# A Minibinder Against a Bacterial DUF1543 Domain

A phenylalanine in a loop near the C-terminus marked this site on a bacterial DUF1543 domain-containing protein. Around it lay strands carrying methionine, tyrosine, cysteine and asparagine. An 85-residue minibinder approached them with three helices and a connecting loop.

Target: MKLFMFYVGGDCGNSNVELHDVRFSIGQTPEDCFADLRKQWWGEPKSLHLDCWGAVEQADGYDLELSSTPPVGEQGKLFFVNLGGYDPALFSELHKNILIVATDAGAAKDRAKAQINHWQKPHKDKLFEVEKTVDISALMRDHGYHLVLRQAVQGKPFQFQCDYLPIGE

Starting binder: QAEFIDEDEMDRKIQNVIRRLRRKLRENKDDDKLRAQLKRRIHTLRTLLALGFIGDEQFLQGALQQVQDIMQEFGFSDDDDDDDQ

Backbone model:
């Protein structure tokens, strides 16, 4: 069983612009996640497609593993943090996404703010704020699994596939 | 040696590779198989730009690997367009 991350897209009612979102699910393969992704999708069911997906094996310097057994002792949790931003030269909102290991949502938000402030110093005209924080460890427990976090000895690039893959029904 | 990846530098590199792929599309109007391959790689690179991940070294290194694999697939170098095959 693996944690998968998906960049999904589709239509919602009377929207003029296609909607996209970053979603998480669990399976042995990406195809195992499709039924869950269809349940998560709030737009037009037939329009749902994938744009990018992969197994998340490391994040924020930690190896990730799913276990049916609770981890011993206290450990961090995995958070997905979405930051929204503005560039006055663009007719659109900017988004940045980050995976953070932290003790709670407040700590995850503080780390995300610190990281974006560090990168924004040369880009004073682009201002980002935390828009949303998702507890991925809690999502995995909703599927009956504990996300186990161990400090990684060696970095492993995120392996992912990008293609247009309709999965709507 | 750990490689440091600046997000802005990554975005500029992605945009450069997209421009080079689009040039190959214009130069190869009759090769349907090649054109489909080029379009898939452009889609990949556009998706990487849209995701906007920052500060996640595993994602940035994975994205860099995707860019490098695409460059190798089409014989692109880190230099300008004048580099030999």
């Amino acid at each position: 069983m693996k944690l998968f991350m998906f960049y999904v897209g589709g239509d919602c009612g009377n929207s003029n612009v296609e909607l996209h979102d970053v979603r998480f699910s669990i399976g042995q393969t990406p195809e195992d996640c499709f039924a869950d992704l269809r349940k998560q999708w709030w737009g037009e069911p037939k329009s749902l497609h994938l744009d990018c997906w992969g197994a998340v094996e490391q994040a924020d310097g930690y190896d990730l593993e799913l276990s049916s057994t609770p981890p011993v002792g206290e450990q961090g949790k995995l958070f997905f943090v979405n930051l929204g931003g503005y560039d006055p030269a663009l007719f659109s909102e900017l988004h940045k996404n980050i995976l953070i290991v932290a003790t709670d949502a407040g700590a995850a938000k503080d780390r995300a703010k610190a990281q974006i402030n560090h990168w924004q110093k040369p880009h004073k005209d682009k201002l980002f704020e935390v828009e949303k924080t998702v507890d991925i460890s809690a999502l995995m427990r909703d599927h009956g699994y504990h996300l186990v976090l161990r400090q990684a000895v060696q970095g492993k690039p995120f392996q992912f596939q990008c293609d247009y893959l309709p999965i709507g029904e | 040696q750990a490689e440091f990846i600046d997000e802005d530098e990554m975005d500029r590199k992605i945009q450069n590779v997209i421009r080079r792929l689009r040039r190959k599309l214009r130069e190869n109007k009759d090769d349907d198989k090649l054109r489909a391959q080029l379009k898939r790689r452009i889609h990949t690179l556009r998706t990487l730009l849209a995701l906007g991940f920052i500060g996640d070294e595993q994602f940035l290194q994975g994205a860099l690997q995707q860019v490098q694999d695409i460059m190798q697939e089409f014989g692109f170098s880190d230099d300008d367009d004048d580099d030999d095959q």

All structures here were computed rather than measured, so every effect on binding is a prediction. Each trial was compared with the template, the best design up to then. Substituted residues belong to the binder, and the residues they touch to the target.

## Trial 1: I54N, D56V, Q58Y

In the binder's loop, Ile54 lay against Lys96 and Ile116, with a backbone hydrogen bond to Asn97, while Asp56 grazed Leu99. Gln58, in helix 3, touched the target's own Gln58 and paired backbones with Phe158. The substitutions were expected to reduce affinity. Val56 reached Ile98 and Tyr58 met Pro157 and Phe158, but Asn54 lost the backbone bond and most of its packing, possibly outweighing those gains.

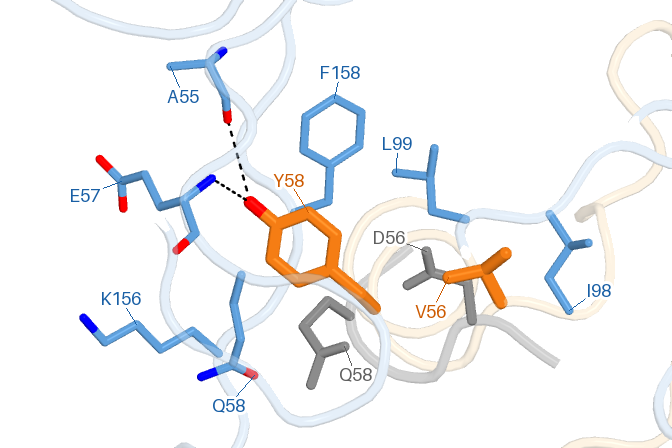
Q58Y and D56V near target Ile98, Leu99 and Phe158, with old side chains gray, new ones orange and target residues blue. Only one of the repeated predictions is pictured each time, with dashes for its possible hydrogen bonds; the text goes by what most predictions agree on, which may be fewer bonds.

## Trial 2: L51H, F53I, A63P

Leu51, in helix 2, contacted Tyr7 and Cys52 and hydrogen-bonded to Asn97 through its backbone. The loop's Phe53 touched Met5, Phe80 and Asn97, and Ala63 brushed Phe160. This variant was far less likely to bind, by the model, and could not be placed reliably. Proline may have distorted helix 3, although any of the changes could have contributed.

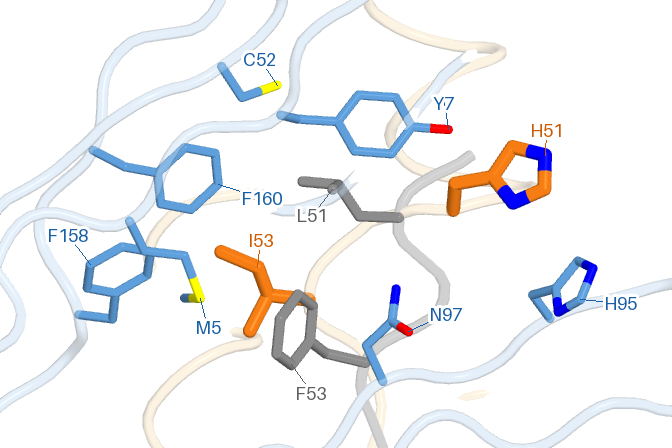
L51H and F53I with target Met5, Tyr7, Cys52 and Asn97.

## Trial 3: F53M, D56L

These loop substitutions replaced the ring beside Met5, Phe80 and Asn97 and the carboxylate near Leu99. The pair underperformed in silico. Met53 kept Met5 and Asn97 but lost Phe80, while Leu56 met target Ala59 and Leu99. The cost could not be assigned to either alone.

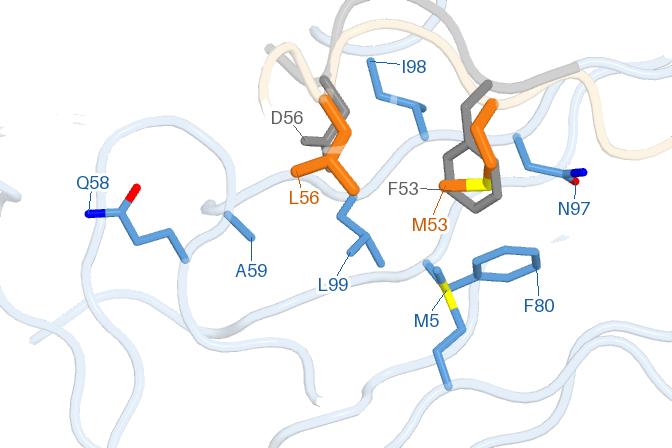
F53M and D56L among target Met5, Ala59, Phe80 and Leu99.

## Trial 4: L51H

Leu51, the partner of Tyr7, Cys52 and Asn97, was now changed alone. Histidine was computed to be unfavorable. It retained Tyr7 but lost Cys52 and the backbone bond to Asn97, suggesting that a flat, polar ring fitted this spot less well than leucine.

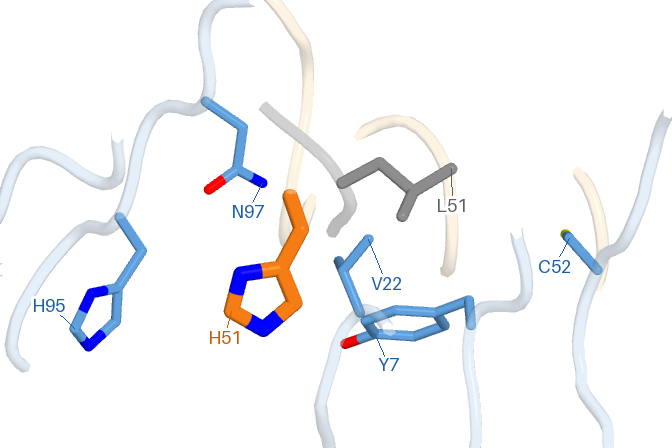
L51H beside target Tyr7, Cys52 and Asn97.

## Trial 5: E7Y, L48T, F53W

Glu7, in helix 1, formed a salt bridge with Lys96. Leu48, in helix 2, rested against Phe160, and Phe53 against Met5, Phe80 and Asn97. Predicted affinity was essentially unchanged, and the template stayed. The binder's new Tyr7 traded the salt bridge for Trp119, Thr48 hardly reached Phe160, and Trp53 added Ile98 and Leu99. Gains and losses may have canceled.

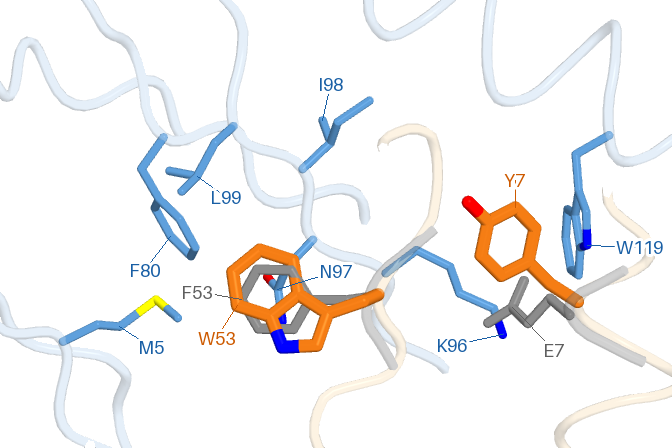
F53W and E7Y with target Met5, Lys96, Leu99 and Trp119.

## Trial 6: T44A

Thr44, in helix 2, touched Cys162 and hydrogen-bonded to its backbone. Alanine was expected to enhance affinity and entered the template. It kept the contact without the bond, while binder Arg40 gained a salt bridge to Asp163 and Leu48 reached Cys162. The smaller side chain probably let the helix settle better, a benefit apparently worth more than the hydrogen bond.

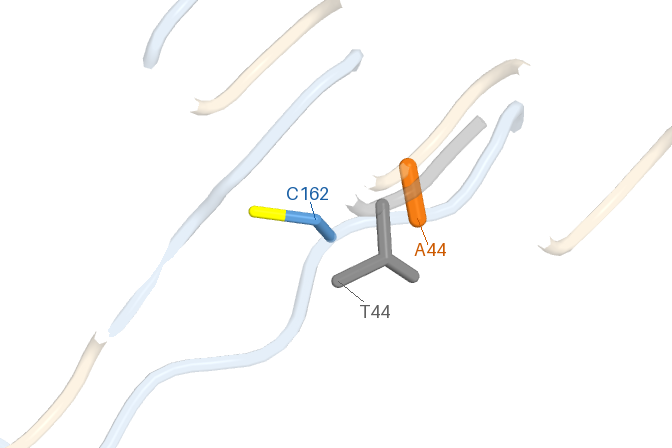
T44A next to target Cys162.

## Trial 7: I54L, F59V

Ile54 contacted Lys96, Ile98 and Ile116, and Phe59, in helix 3, lay against Phe158 and Phe160. The model rated the double variant less likely to bind. Leu54 preserved its neighbors and added Trp119, but Val59 no longer reached Phe160. Shortening the side chain at this aromatic patch seemed the likelier cause.

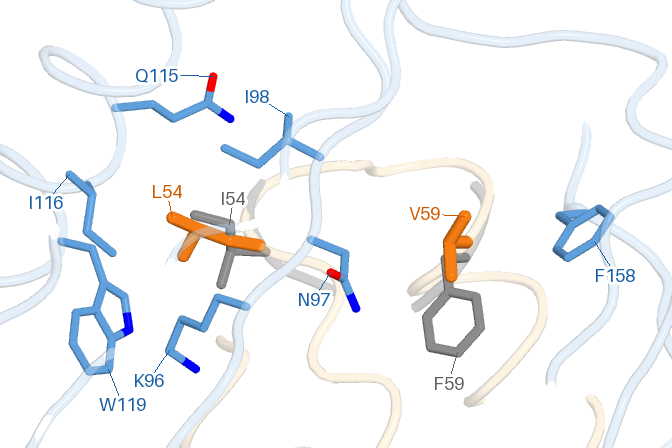
I54L and F59V with target Lys96, Trp119 and Phe158.

## Trial 8: D8Y, A44F, T47N

Asp8, in helix 1, hydrogen-bonded to His123. In helix 2, Ala44 touched Cys162, and Thr47 touched target Tyr7 and Asp51. The combination was computed to be strongly unfavorable. Tyr8 left His123 for Trp119, Asn47 exchanged Asp51 for Cys52, and Phe44 added Phe160. Binder Arg40 lost its salt bridge and Leu48 lost Cys162, reversing the gains of T44A, as though the large ring had displaced the helix.

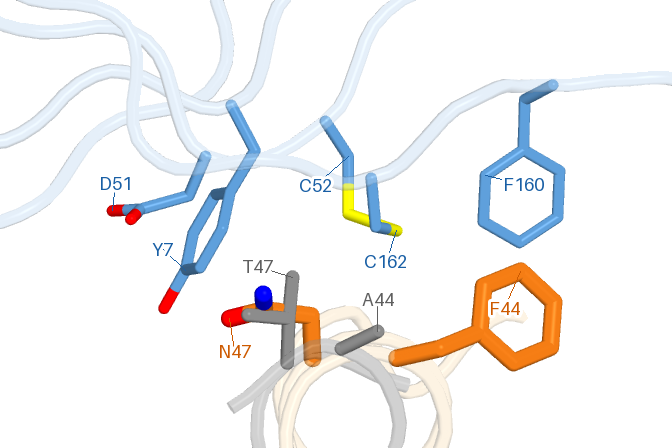
T47N and A44F facing target Tyr7, Asp51, Phe160 and Cys162.

## Trial 9: T47S, Q66V

Thr47 sat against target Tyr7 and Asp51, while Gln66, in helix 3, touched Phe160 and hydrogen-bonded to its backbone. The variant outperformed the template in silico and replaced it. Ser47 kept Tyr7 and Val66 kept Phe160, without the bond. Binder Leu51 now reached Phe160 and Phe59 reached Met5, so the smaller side chains may together have allowed closer nonpolar packing.

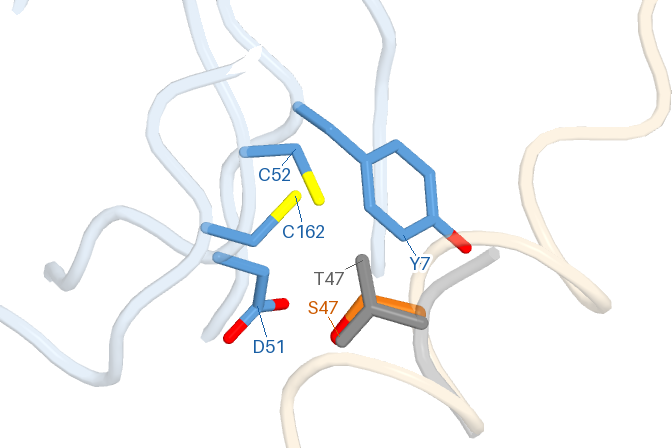
T47S near target Tyr7, Asp51, Cys52 and Cys162.

## Trial 10: F59Y

Phe59 by now contacted Met5, Leu99, Phe158 and Phe160. Adding a hydroxyl was computed to be neutral, and phenylalanine was retained. Tyr59 lost Phe160 but held its other partners, suggesting that either ring could occupy this hydrophobic space.

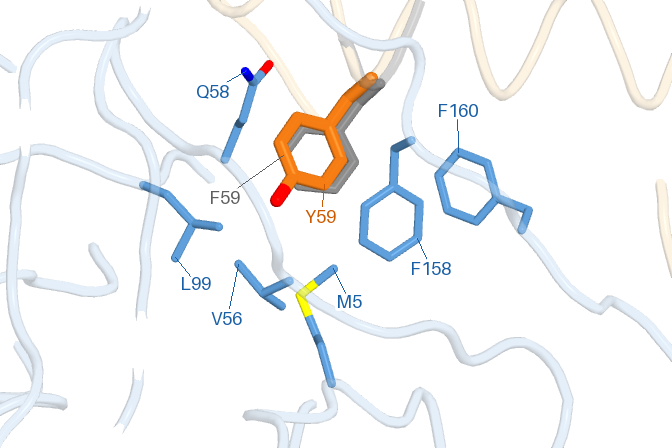
F59Y among target Met5, Leu99, Phe158 and Phe160.

## Trial 11: A50D, G52N, F53M

Ala50, in helix 2, touched target Tyr7. In the loop, Gly52 paired backbones with Asn97, and Phe53 contacted Met5, Asn97 and Ile98. The set was computed to be favorable and was carried forward. Asp50 stayed against Tyr7 and Met53 added Leu99. Asn52 preserved the pairing, leaned on Lys96 and hydrogen-bonded to the backbone of His95. Because F53M had also appeared in an underperforming pair, this added polar anchor was a plausible, though unisolated, source of the gain.

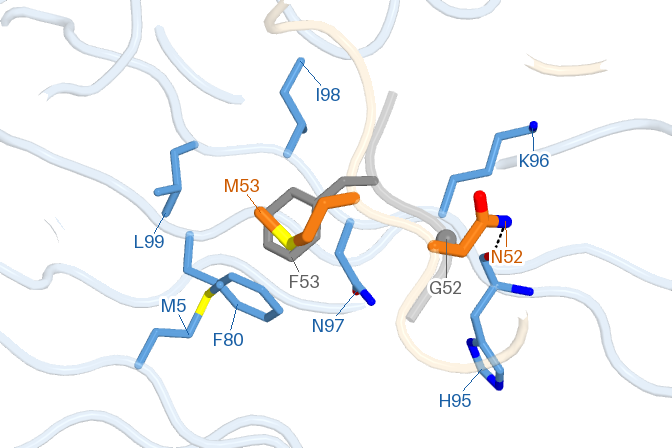
F53M and G52N along target Met5, His95, Lys96 and Asn97.

## Trial 12: S47T, N52V, F59M

Ser47 touched target Tyr7 and Asp51, Asn52 bonded to His95 and Asn97, and Phe59 contacted Met5, Leu99, Phe158 and Phe160. These substitutions were expected to reduce affinity sharply. Thr47 shifted from Asp51 to Cys52, and Met59 lost Leu99 and Phe160. Val52 made neither hydrogen bond, and binder Leu51 also lost its bond to Asn97. Strand pairing and hydrophobic packing appeared to have weakened together.

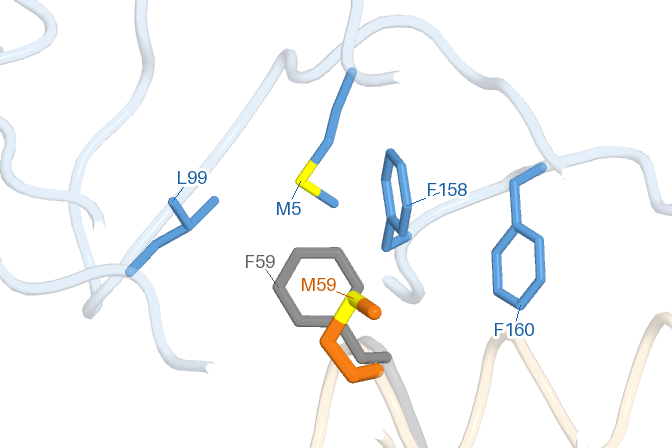
F59M with target Met5, Leu99, Phe158 and Phe160.

## Trial 13: D80A

Asp80, in the binder's acidic tail, had no lasting contact with the target. Alanine made no appreciable difference in silico and was not adopted. It found no partner either, as might be expected away from the interface.

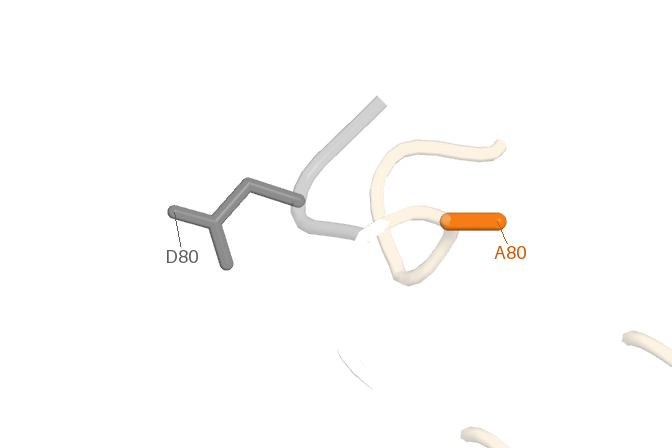
D80A, with the old binder laid onto the new pose and no target residue close enough to draw.

## Trial 14: L48I, I54G, V66I

Leu48 contacted target Cys52, Phe160 and Cys162. Ile54 touched Lys96 and Trp119 and paired with Asn97, while Val66 only skimmed Phe160. By the model, this variant was more likely to bind, and it became the template. Ile48 kept only Cys162 and Gly54 gave up its backbone bond and most contact, but Ile66 sat firmly against Phe160. Binder Asp56 reached Trp119, and His43 bonded to the backbone of Asp163. Glycine may have let the loop readjust, though the contacts did not fully explain the gain.

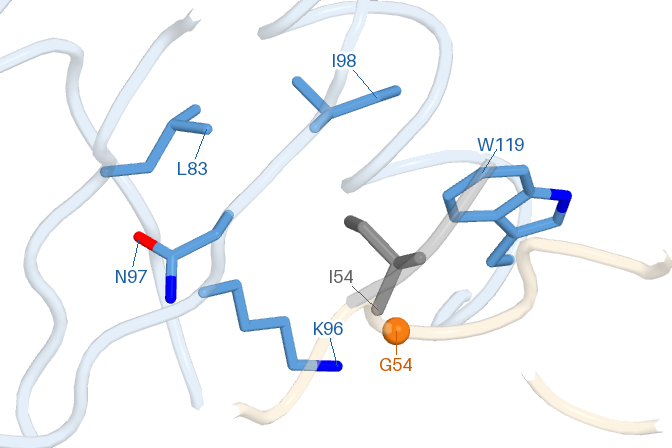
I54G near target Lys96, Asn97 and Trp119.

## Trial 15: Q61L

Gln61, in helix 3, rested against Pro157. Leucine left the expected affinity about level, so glutamine stayed. The same contact persisted, suggesting that extra hydrophobicity offered little here.

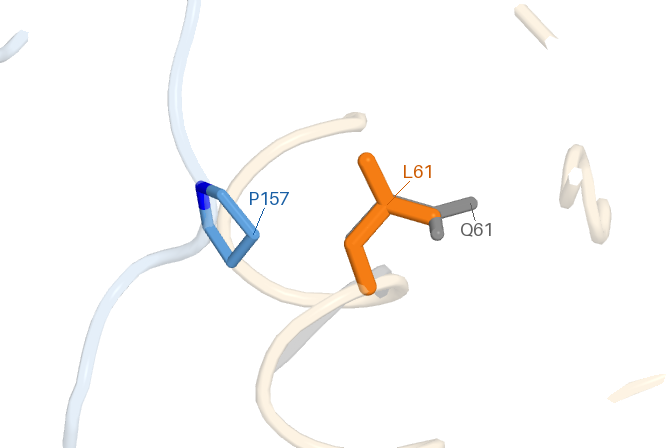
Q61L beside target Pro157.

## Trial 16: N52G, A63R

Asn52 engaged His95, Lys96 and Asn97, and Ala63, in helix 3, touched Phe160. The pair was computed to be unfavorable. Gly52 kept only the backbone pairing with Asn97, while Arg63 still met Phe160. The result fitted a role for the asparagine side chain, although a bulky charge beside Phe160 could also have been costly.

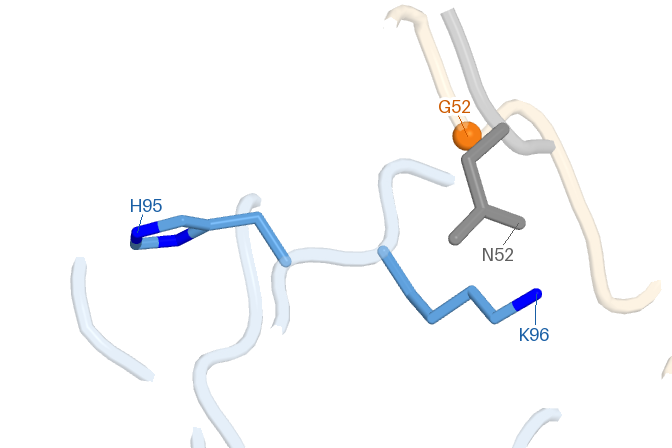
N52G with target His95 and Lys96.

## Trial 17: I48F, M53S, G62I

Ile48 touched Cys162, and Met53 touched Met5 and Leu99. Gly62, in helix 3, lay just within reach of Pro157, Phe158 and Phe160. The variant underperformed severely in silico, yielding no dependable complex. Crowding at 48 and 62, or lost nonpolar surface at 53, might have been responsible, but no contacts were available to decide.

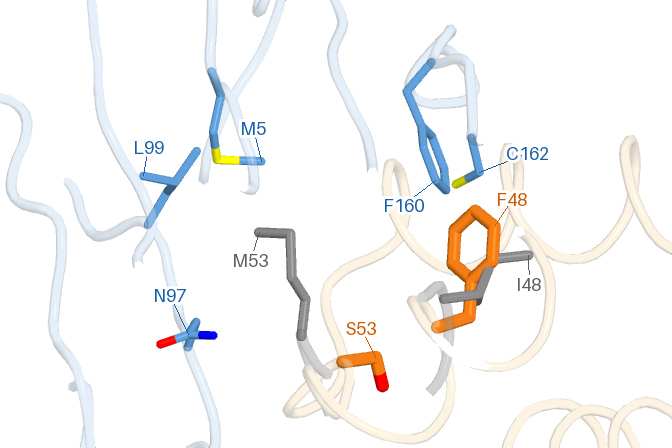
M53S and I48F laid onto the earlier design's pose, with target Met5, Leu99, Phe160 and Cys162.

## Trial 18: Q58Y, I66R

Binder Gln58 hydrogen-bonded to target Gln58 and to the backbones of Lys156 and Phe158, while Ile66 lay against Phe160. The substitutions were expected to lower affinity. Tyr58 kept the Phe158 pairing but reduced the other bonds to simple contacts. Arg66 touched Phe160 and bonded to its backbone, which apparently did not compensate.

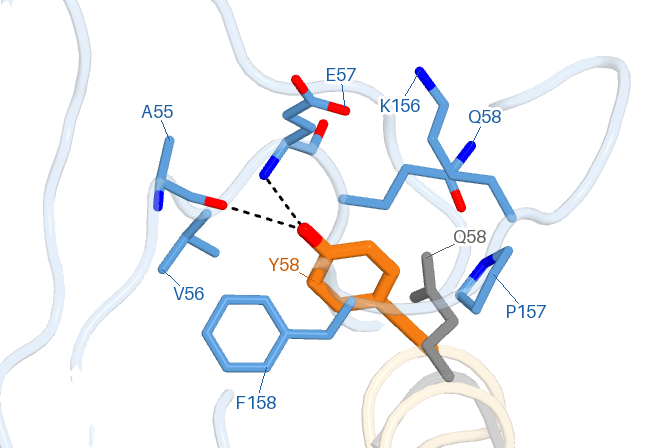
Q58Y near target Gln58, Lys156 and Phe158.

## The final design

The best design was that of trial 14, carrying T44A, T47S, L48I, A50D, G52N, F53M, I54G and Q66I. It far outperformed the starting binder in silico, and its interface was predicted with confidence.

Final binder: QAEFIDEDEMDRKIQNVIRRLRRKLRENKDDDKLRAQLKRRIHALRSILDLNMGGDEQFLQGALQIVQDIMQEFGFSDDDDDDDQ

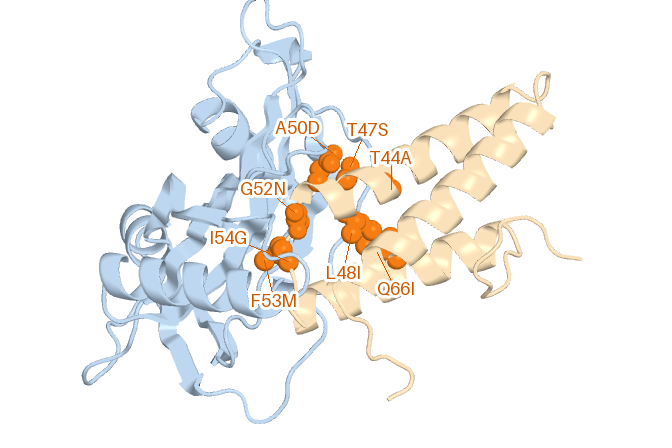
The final complex, with the target pale blue, the binder pale orange and side chains differing from the start as orange spheres.

## What the target wants from a binder

The predictions favored small residues where helix 2 met the target: alanine at binder position 44 against Cys162, and serine at 47 near Asp51. At 51, leucine suited target Tyr7 and Cys52 better than histidine. Asparagine at 52 and glutamine at 58 supplied hydrogen bonds to the backbones of His95 and Lys156, alongside main-chain pairing with Asn97 and Phe158.

For the nonpolar surface around Met5, Leu99 and Phe160, the models favored a sizeable hydrophobic residue at binder position 53, an aromatic ring at 59 and a branched aliphatic residue at 66. Binder Glu7 and Arg40 added salt bridges to Lys96 and Asp163.

The predictions argued against histidine at 51 and, less certainly because those changes came in groups, against bulk at 44, 48 or 62, proline or arginine at 63, arginine at 66, tyrosine at 58, and losing Asn52 or the ring at 59.